The target is a methyltransferase domain-containing protein from Carboxydocella.

Target sequence: MAAVKSLLLLEPLFQREKVRRVLDYGAGTLRNTRYLLNRGYTVYITDLPAQLEKVAGQARTSGVKGILAVDELEDTSLCLDLVTCNFVFNIIEDEREKQRLLSNVWRNLRPGGLFLLDVAYRRPGSGRNTLTEEEIEARVIPAGFSRVAVICRGQTLTVLFRRVPLVATKMVS

Starting nanobody, numbered sequentially along the chain: QVQLQESGGGLVQPGGSLRLSCAASGTINRDSPMGWYRQAPGKERELVASITYDSIIMYAESVEGRFTISRDNVKNTLYLQMNSLKPEDTAMYYCRDFDKESWGQGTQVTVSS

Modelled complex:
Amino acid sequence: MAAVKSLLLLEPLFQREKVRRVLDYGAGTLRNTRYLLNRGYTVYITDLPAQLEKVAGQARTSGVKGILAVDELEDTSLCLDLVTCNFVFNIIEDEREKQRLLSNVWRNLRPGGLFLLDVAYRRPGSGRNTLTEEEIEARVIPAGFSRVAVICRGQTLTVLFRRVPLVATKMVS
Amino acid sequence: QVQLQESGGGLVQPGGSLRLSCAASGTINRDSPMGWYRQAPGKERELVASITYDSIIMYAESVEGRFTISRDNVKNTLYLQMNSLKPEDTAMYYCRDFDKESWGQGTQVTVSS
Repeated sequence: MAAVKSLLLLEPLFQREKVRRVLDYGAGTLRNTRYLLNRGYTVYITDLPAQLEKVAGQARTSGVKGILAVDELEDTSLCLDLVTCNFVFNIIEDEREKQRLLSNVWRNLRPGGLFLLDVAYRRPGSGRNTLTEEEIEARVIPAGFSRVAVICRGQTLTVLFRRVPLVATKMVS
Repeated sequence: QVQLQESGGGLVQPGGSLRLSCAASGTINRDSPMGWYRQAPGKERELVASITYDSIIMYAESVEGRFTISRDNVKNTLYLQMNSLKPEDTAMYYCRDFDKESWGQGTQVTVSS
């Protein structure tokens, strides 16, 4: 299967932004990872531990720079140029897990780094949820991002965000 | 018709403190992401502080350590405690509810000697 269309459409922007180091968040079967590697990017991957076990051999053979489980990302600051999250955010039902994802993305991007988010507009027949642009922005913007672009193609919504100069802290009550 | 109302702005000297309040006329979801923005003359509106779902708090680097965002879900009120104020903090301050996509009318903060 070819890479998702958002990567193809936005690669000219990635080149202008001098994107080189990328995290494929929810790498799945490595479809987008392989595309990015073939285009000369340095690629890290994350997914659930069970999925990473299935693909680790292929990832190493393909030249992936790092394989990190989601909990390992909590302790890293990789200073990445781009994080891609394709059809993952809309299937996470737990709001705490959505916020965990956003925190991991923010912490591992450099200031001004890009966050690419693909979601399905329509509810999947398998019980998975869809998200509106407003619902995405209500979660992502307060987590330290600004919107750069929105692309609607068919039943796919793509939103590109940028890490803004915000810092995370915990409220002491 | 504004569902959010800011208050607590004013004129203060450098080093002074102010506490901004944002009262909702309707019910705020306790989990709703909310934030404070500011807009100085001739500049774009910028996010200063936010509370995300699950109570993670973000601050602009320019205010971290000096400003504190909080909310009182009983009173349906969002606060911004501003300490060690500087002239560059002079701006109109706005409250935002990200889920309802609503803004307040703003409250002016002026820091001058």

Every structure and every effect on binding described here was computed by a prediction model, not measured.

In round 1, with T52M/Y59W/F98V present, the binder's predicted hold on the target loosened sharply. The model could no longer place it reliably. In the starting design, which remained the baseline, T52 in CDR2 had hydrogen-bonded to target Q99, Y59 had paired its backbone with target V167, and F98 in CDR3 had rested on the helix bearing target A138, I141 and P142. Methionine lacks threonine's hydroxyl and valine has far less reach than phenylalanine, but no single change could be blamed.

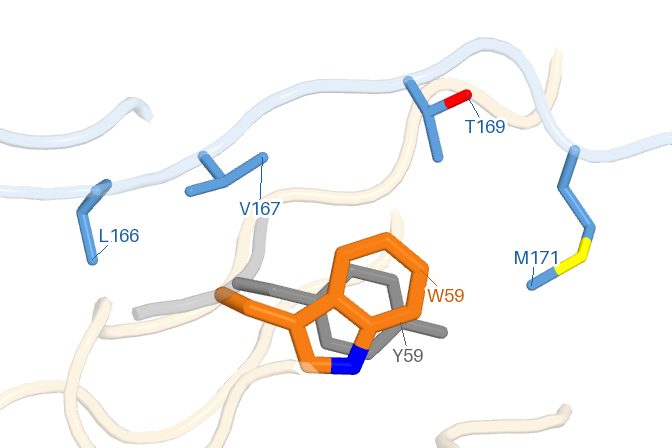
Y59W near target L166, V167, T169 and M171, with the old side chain gray, the new one orange and target residues blue. Throughout, dashed lines are the polar contacts of just the one model drawn; the text counts only contacts that most of the models share.

In round 2, I56V/Y59F/F98L seemed to hurt predicted binding badly, again leaving no trustworthy pose. The binder's I56 had only grazed the target, and phenylalanine at 59 could in principle keep the backbone bond. That made the loss of the F98 ring from the target's nonpolar patch a plausible suspect.

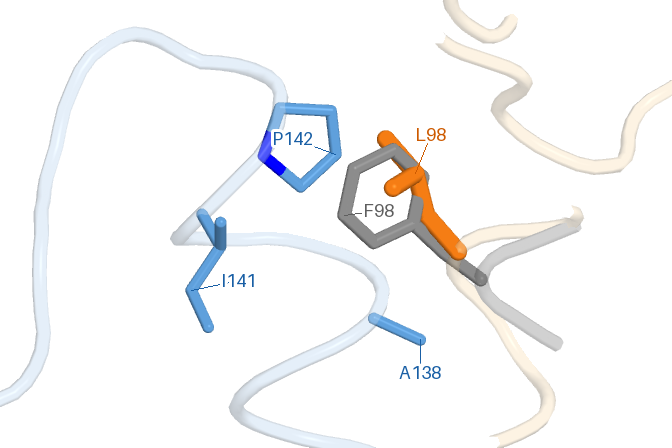
F98L laid onto the earlier pose, beside target A138, I141 and P142.

As a result of T52V/Y59F in round 3, much of the predicted affinity was lost, along with any dependable pose. Each change removed a hydroxyl from CDR2. Valine has roughly threonine's shape, so it may have given up the bond to target Q99 without adding enough packing in return.

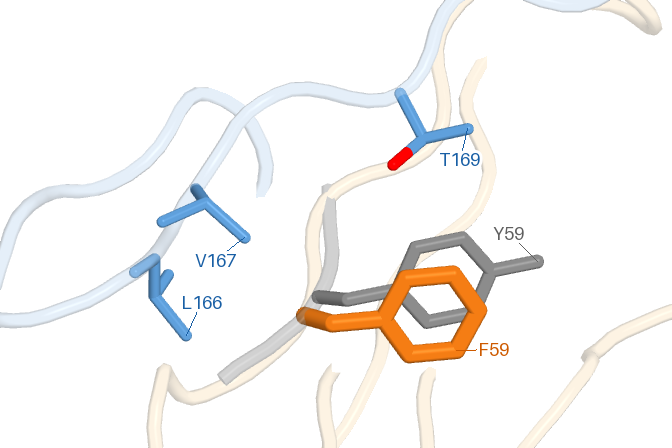
Y59F beside target L166, V167 and T169.

With Y53F/M58E in round 4, the modelled grip became far weaker and the binder's position uncertain. Its M58 had nestled among target W106, A143, L166, V167 and A168. Burying a charge in such greasy surroundings is costly, so glutamate was a likelier culprit than the modest change at 53, next to target E95.

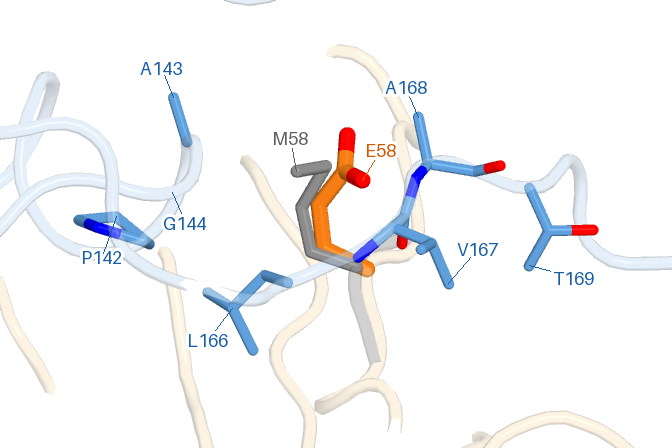
M58E laid onto the earlier pose, among target P142, A143 and L166 through T169.

In round 5, P33I/Y53W/I57L appeared very damaging to predicted binding. P33 in CDR1 had lain against target P142, while binder I57 had made a backbone bond with target T169 and touched M171. Larger or differently branched side chains may have disturbed these fits, though there was no reliable pose to check.

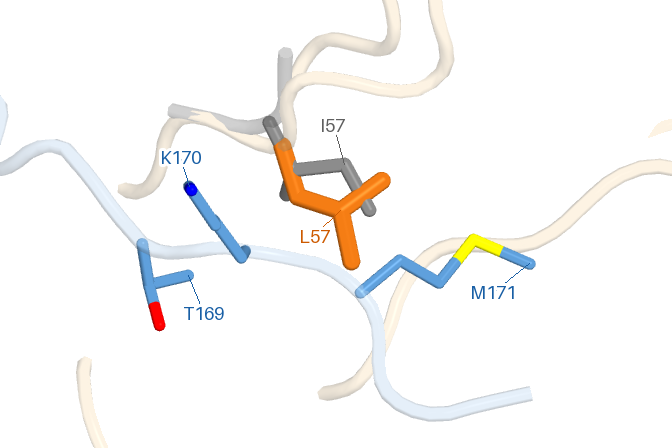
I57L laid onto the earlier pose, next to target T169, K170 and M171.

Round 6 brought T52I/Y53F/S55D, and predicted affinity was gained. The binder's I52 gave up the hydrogen bond to target Q99 but packed against it, as well as P142 and A143. F53 spread from target E95 onto R96 and Q99, covering more of that helix. Position 55, previously without a steady partner, now formed a salt bridge with target R96.

Binder L47 lost touch with target L166, and D54 with R96, but the added packing and charge pairing presumably outweighed that. All three changes entered the baseline. Y53F had also been part of round 4, which strengthened the suspicion against M58E.

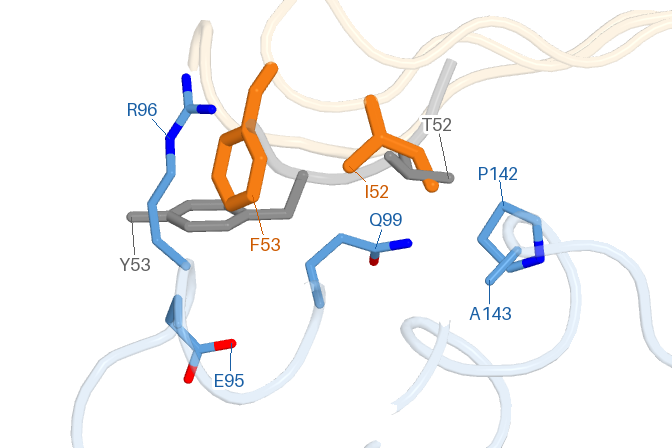
T52I and Y53F with target E95, R96, Q99, P142 and A143.

Once I57M/Y59R was added in round 7, the predicted hold tightened. Both CDR2 positions kept their backbone bonds, to target T169 and V167 respectively. M57 also reached target M171, R59 lacked the tyrosine's packing on T169, and framework L47 picked up target I141. Long, flexible side chains may suit this stretch, where the main chain does the hydrogen bonding, though the contacts did not clearly explain the gain. The pair was carried forward.

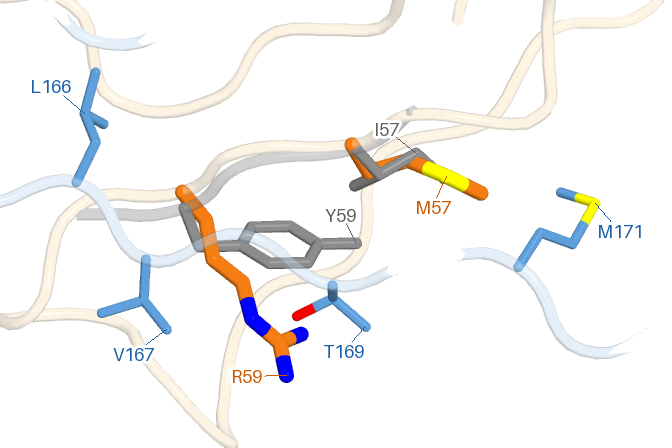
Y59R and I57M alongside target L166, V167, T169 and M171.

In round 8, F53T/D55G/E101N seemed to hurt modelled binding. The binder's T53 only brushed target R96 and Q99, where the ring had packed well. G55 traded the salt bridge for a backbone bond with target M171, and N101 in CDR3 lost the contact with target E134. The new bond apparently could not repay those losses, and the baseline stood.

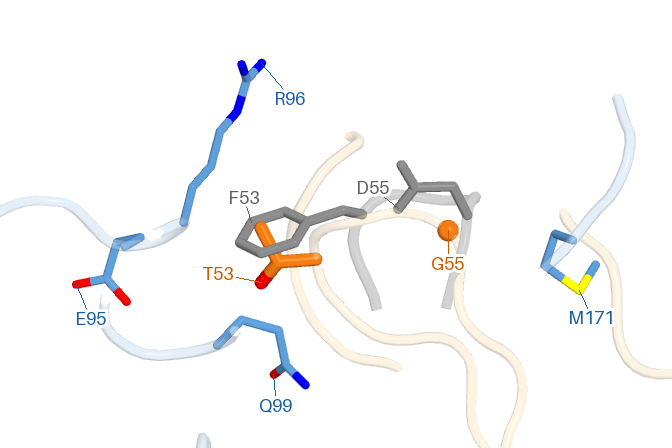
F53T and D55G near target E95, R96, Q99 and M171.

Through I52S/D55G/M57I in round 9, predicted affinity fell steeply. The binder's I57 kept methionine's contacts, but the small S52 hardly reached target Q99 and P142, and G55 again lacked the salt bridge. F53 shifted from target E95 and R96 to R139. This suggested that bulk at 52 and charge at 55 had helped seat the loop against the helix.

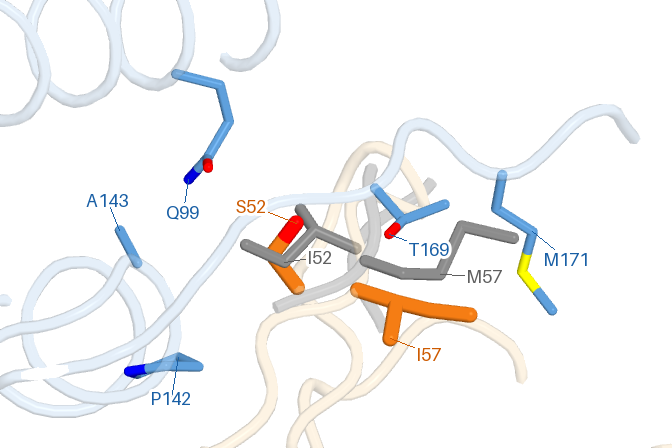
M57I and I52S with target Q99, P142, A143, T169 and M171.

With N29F/R30K/E101D in round 10, the binder was predicted to hold on more tightly. CDR1 positions 29 and 30 had no steady target contact before or after, the shorter D101 let go of target E134, and binder L47 left target I141. Moving an acid away from another acid may have helped, but the contacts gave no clear account of the improvement. This became the new baseline.

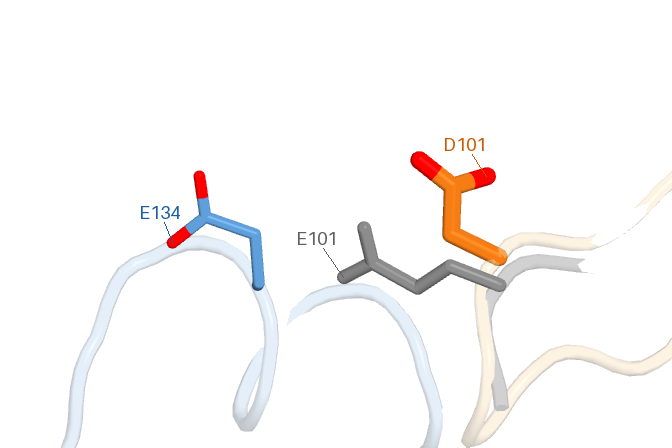
E101D near target E134.

In round 11, P33Y/D55Q/D99G looked very harmful to predicted binding, and no convincing pose emerged. Tyrosine may have been too large where the binder's proline had met target P142, and neutral glutamine could not form a salt bridge with target R96. The binder's D99 had only skimmed target A138, although glycine could have loosened CDR3.

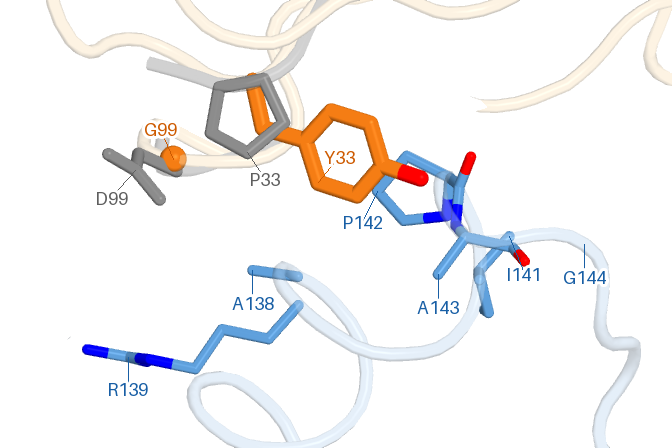
P33Y and D99G laid onto the earlier pose, near target A138, R139 and I141 through G144.

Round 12 tried I52V/F53M/I56V, at a large cost in predicted affinity. The contacts changed surprisingly little: binder V52 lost target A143, while M53 and V56 kept their predecessors' partners. All three side chains were smaller, so they may have filled the space around target Q99 less snugly, but that only partly explained such a large drop.

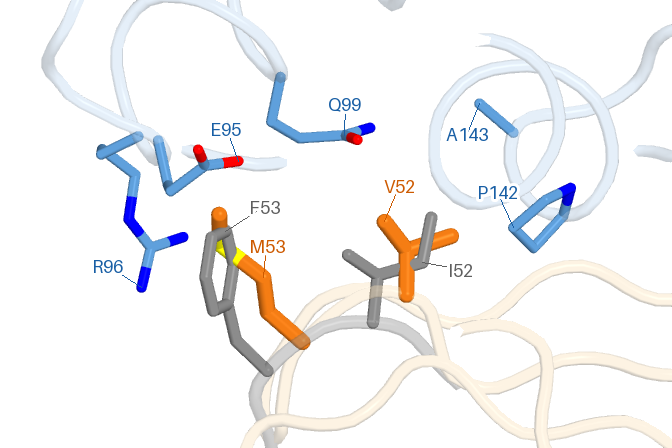
F53M and I52V with target E95, R96, Q99, P142 and A143.

When D55S/R59K/F98L was present in round 13, the modelled hold slackened greatly and the binder had no settled position. Lysine preserved the charge at 59, but serine removed the acidic partner of target R96, and leucine again replaced the ring on target A138, I141 and P142. Those two changes seemed the more likely causes.

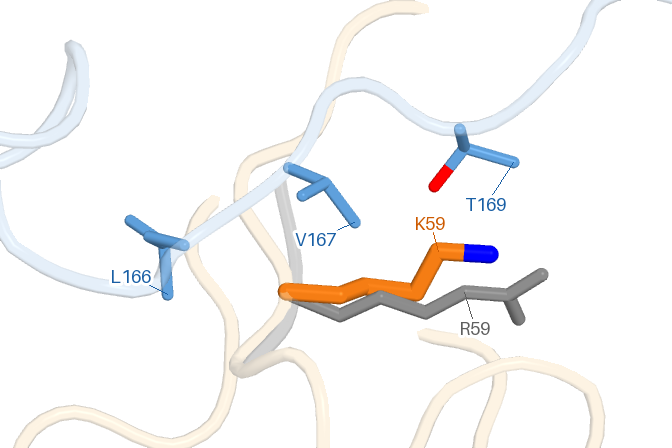
R59K laid onto the earlier pose, beside target L166, V167 and T169.

In round 14, P33N/F53T seemed to set predicted binding far back. The binder's N33 stayed on target P142 and even added a hydrogen bond to the backbone of A138, but T53 made no steady contact at all. As in round 8, an extra hydrogen bond did not appear to compensate for uncovering target E95, R96 and Q99.

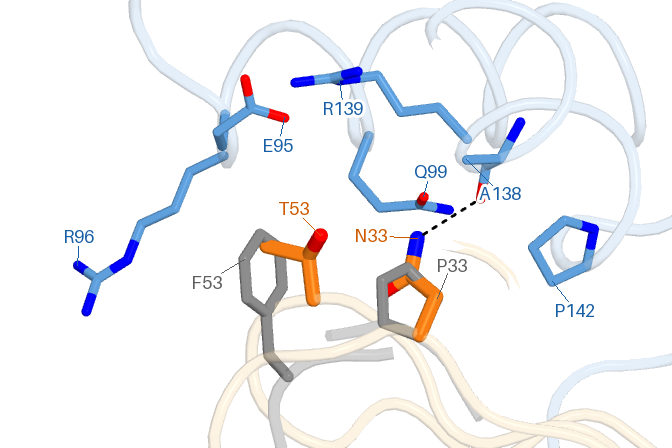
P33N and F53T near target E95, R96, Q99, A138, R139 and P142.

Following F98I/D99Y in round 15, predicted affinity dropped heavily and the pose became unreliable. Isoleucine joined valine and leucine as CDR3 replacements that came with this result, suggesting that the patch at target A138, I141 and P142 needs a broad, flat ring. The bulky tyrosine next door could also have contributed.

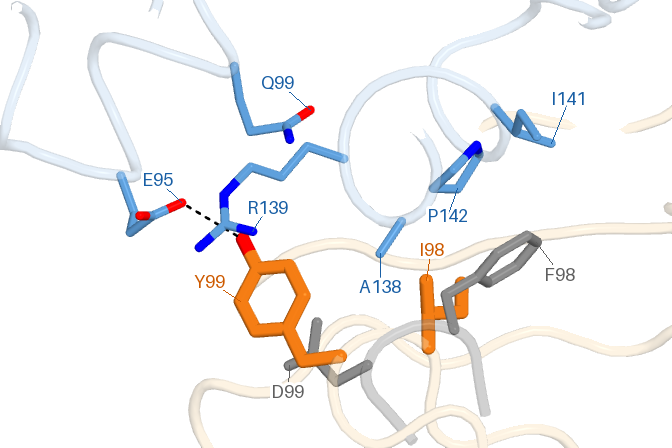
F98I and D99Y laid onto the earlier pose, near target Q99, A138, I141 and P142.

With P33I/R59F/F98Y in round 16, the predicted grip was much looser, though a pose survived. Binder I33 still met target P142, and F59 kept its backbone bond but left target T169. Y98 lost target I141, perhaps because its hydroxyl suited the nonpolar patch poorly. Elsewhere D55 gained a backbone bond with target M171, while binder L47, I52 and I56 each lost a contact, hinting at a wider shift.

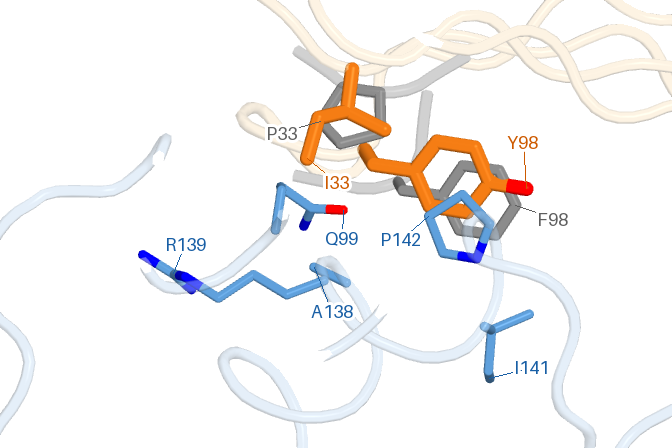
F98Y and P33I with target Q99, A138, R139, I141 and P142.

In round 17, F53Y/R59H appeared to weaken modelled binding. The binder's H59 retained arginine's contacts with target V167 and T169, and M58 gained target G144, but Y53 no longer packed on target E95. Tyrosine had reached E95 in the starting design, so any penalty from its hydroxyl probably depended on the surrounding loop. The baseline was kept.

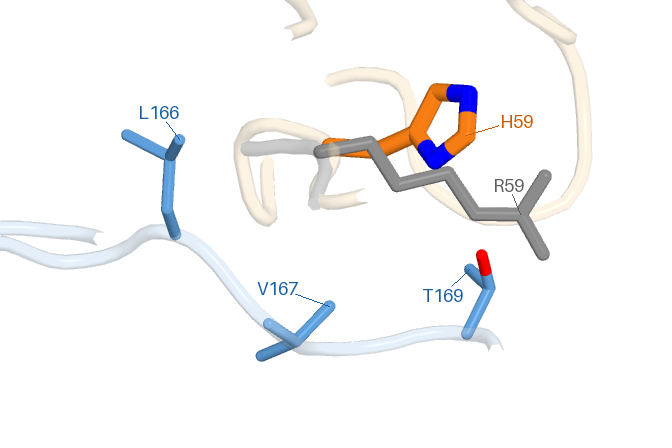
R59H beside target L166, V167 and T169.

As a result of P33V/D55L in round 18, predicted affinity was sharply reduced. The binder's V33 remained on target P142, while L55 exchanged the salt bridge for a backbone bond with target M171. Neighboring D54 took over the pairing with target R96, but binder L47 and I56 lost their packing on target L166 and Q99. Supplying the charge from one position over was apparently not enough, though valine may have shared the blame.

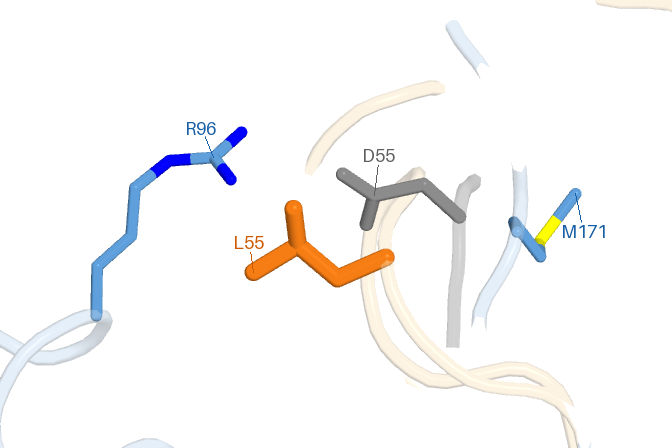
D55L near target R96 and M171.

The best design overall came from round 10 and carried N29F/R30K/T52I/Y53F/S55D/I57M/Y59R/E101D. It was predicted to bind far better than the starting nanobody, with a confidently modelled interface.

Final sequence: QVQLQESGGGLVQPGGSLRLSCAASGTIFKDSPMGWYRQAPGKERELVASIIFDDIMMRAESVEGRFTISRDNVKNTLYLQMNSLKPEDTAMYYCRDFDKDSWGQGTQVTVSS

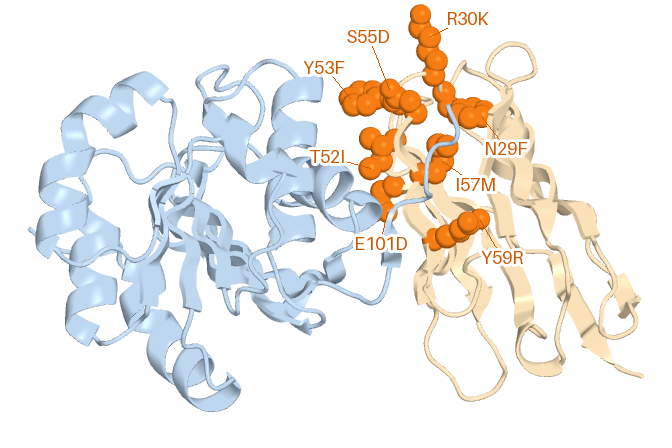
The final complex, with the target pale blue, the binder pale orange and side chains that differ from the start as orange spheres.

Against this target, the predictions favor an interface carried mainly by CDR2. Facing the helix with target E95, R96 and Q99, the binder did best with a bulky hydrophobic isoleucine at 52, phenylalanine at 53, aspartate at 55 to pair with R96, and isoleucine at 56. Along target P165 to T169, the backbones of binder 57, 59 and 61 supplied hydrogen bonds, with methionine and arginine preferred at the first two. Binder M58 filled the nonpolar site by target W106, with L47 nearby on target L166. Around target P142, the model favored keeping binder P33, the hydrogen bond from S50 and the ring of F98.

The predictions argue against shrinking binder positions 52 or 53, removing the acid at 55, putting a charge at 58, and replacing P33 or F98. Because the changes always came in groups, these preferences are inferred from patterns across rounds, and the value of F29, K30 and D101 away from the final contacts remains unexplained.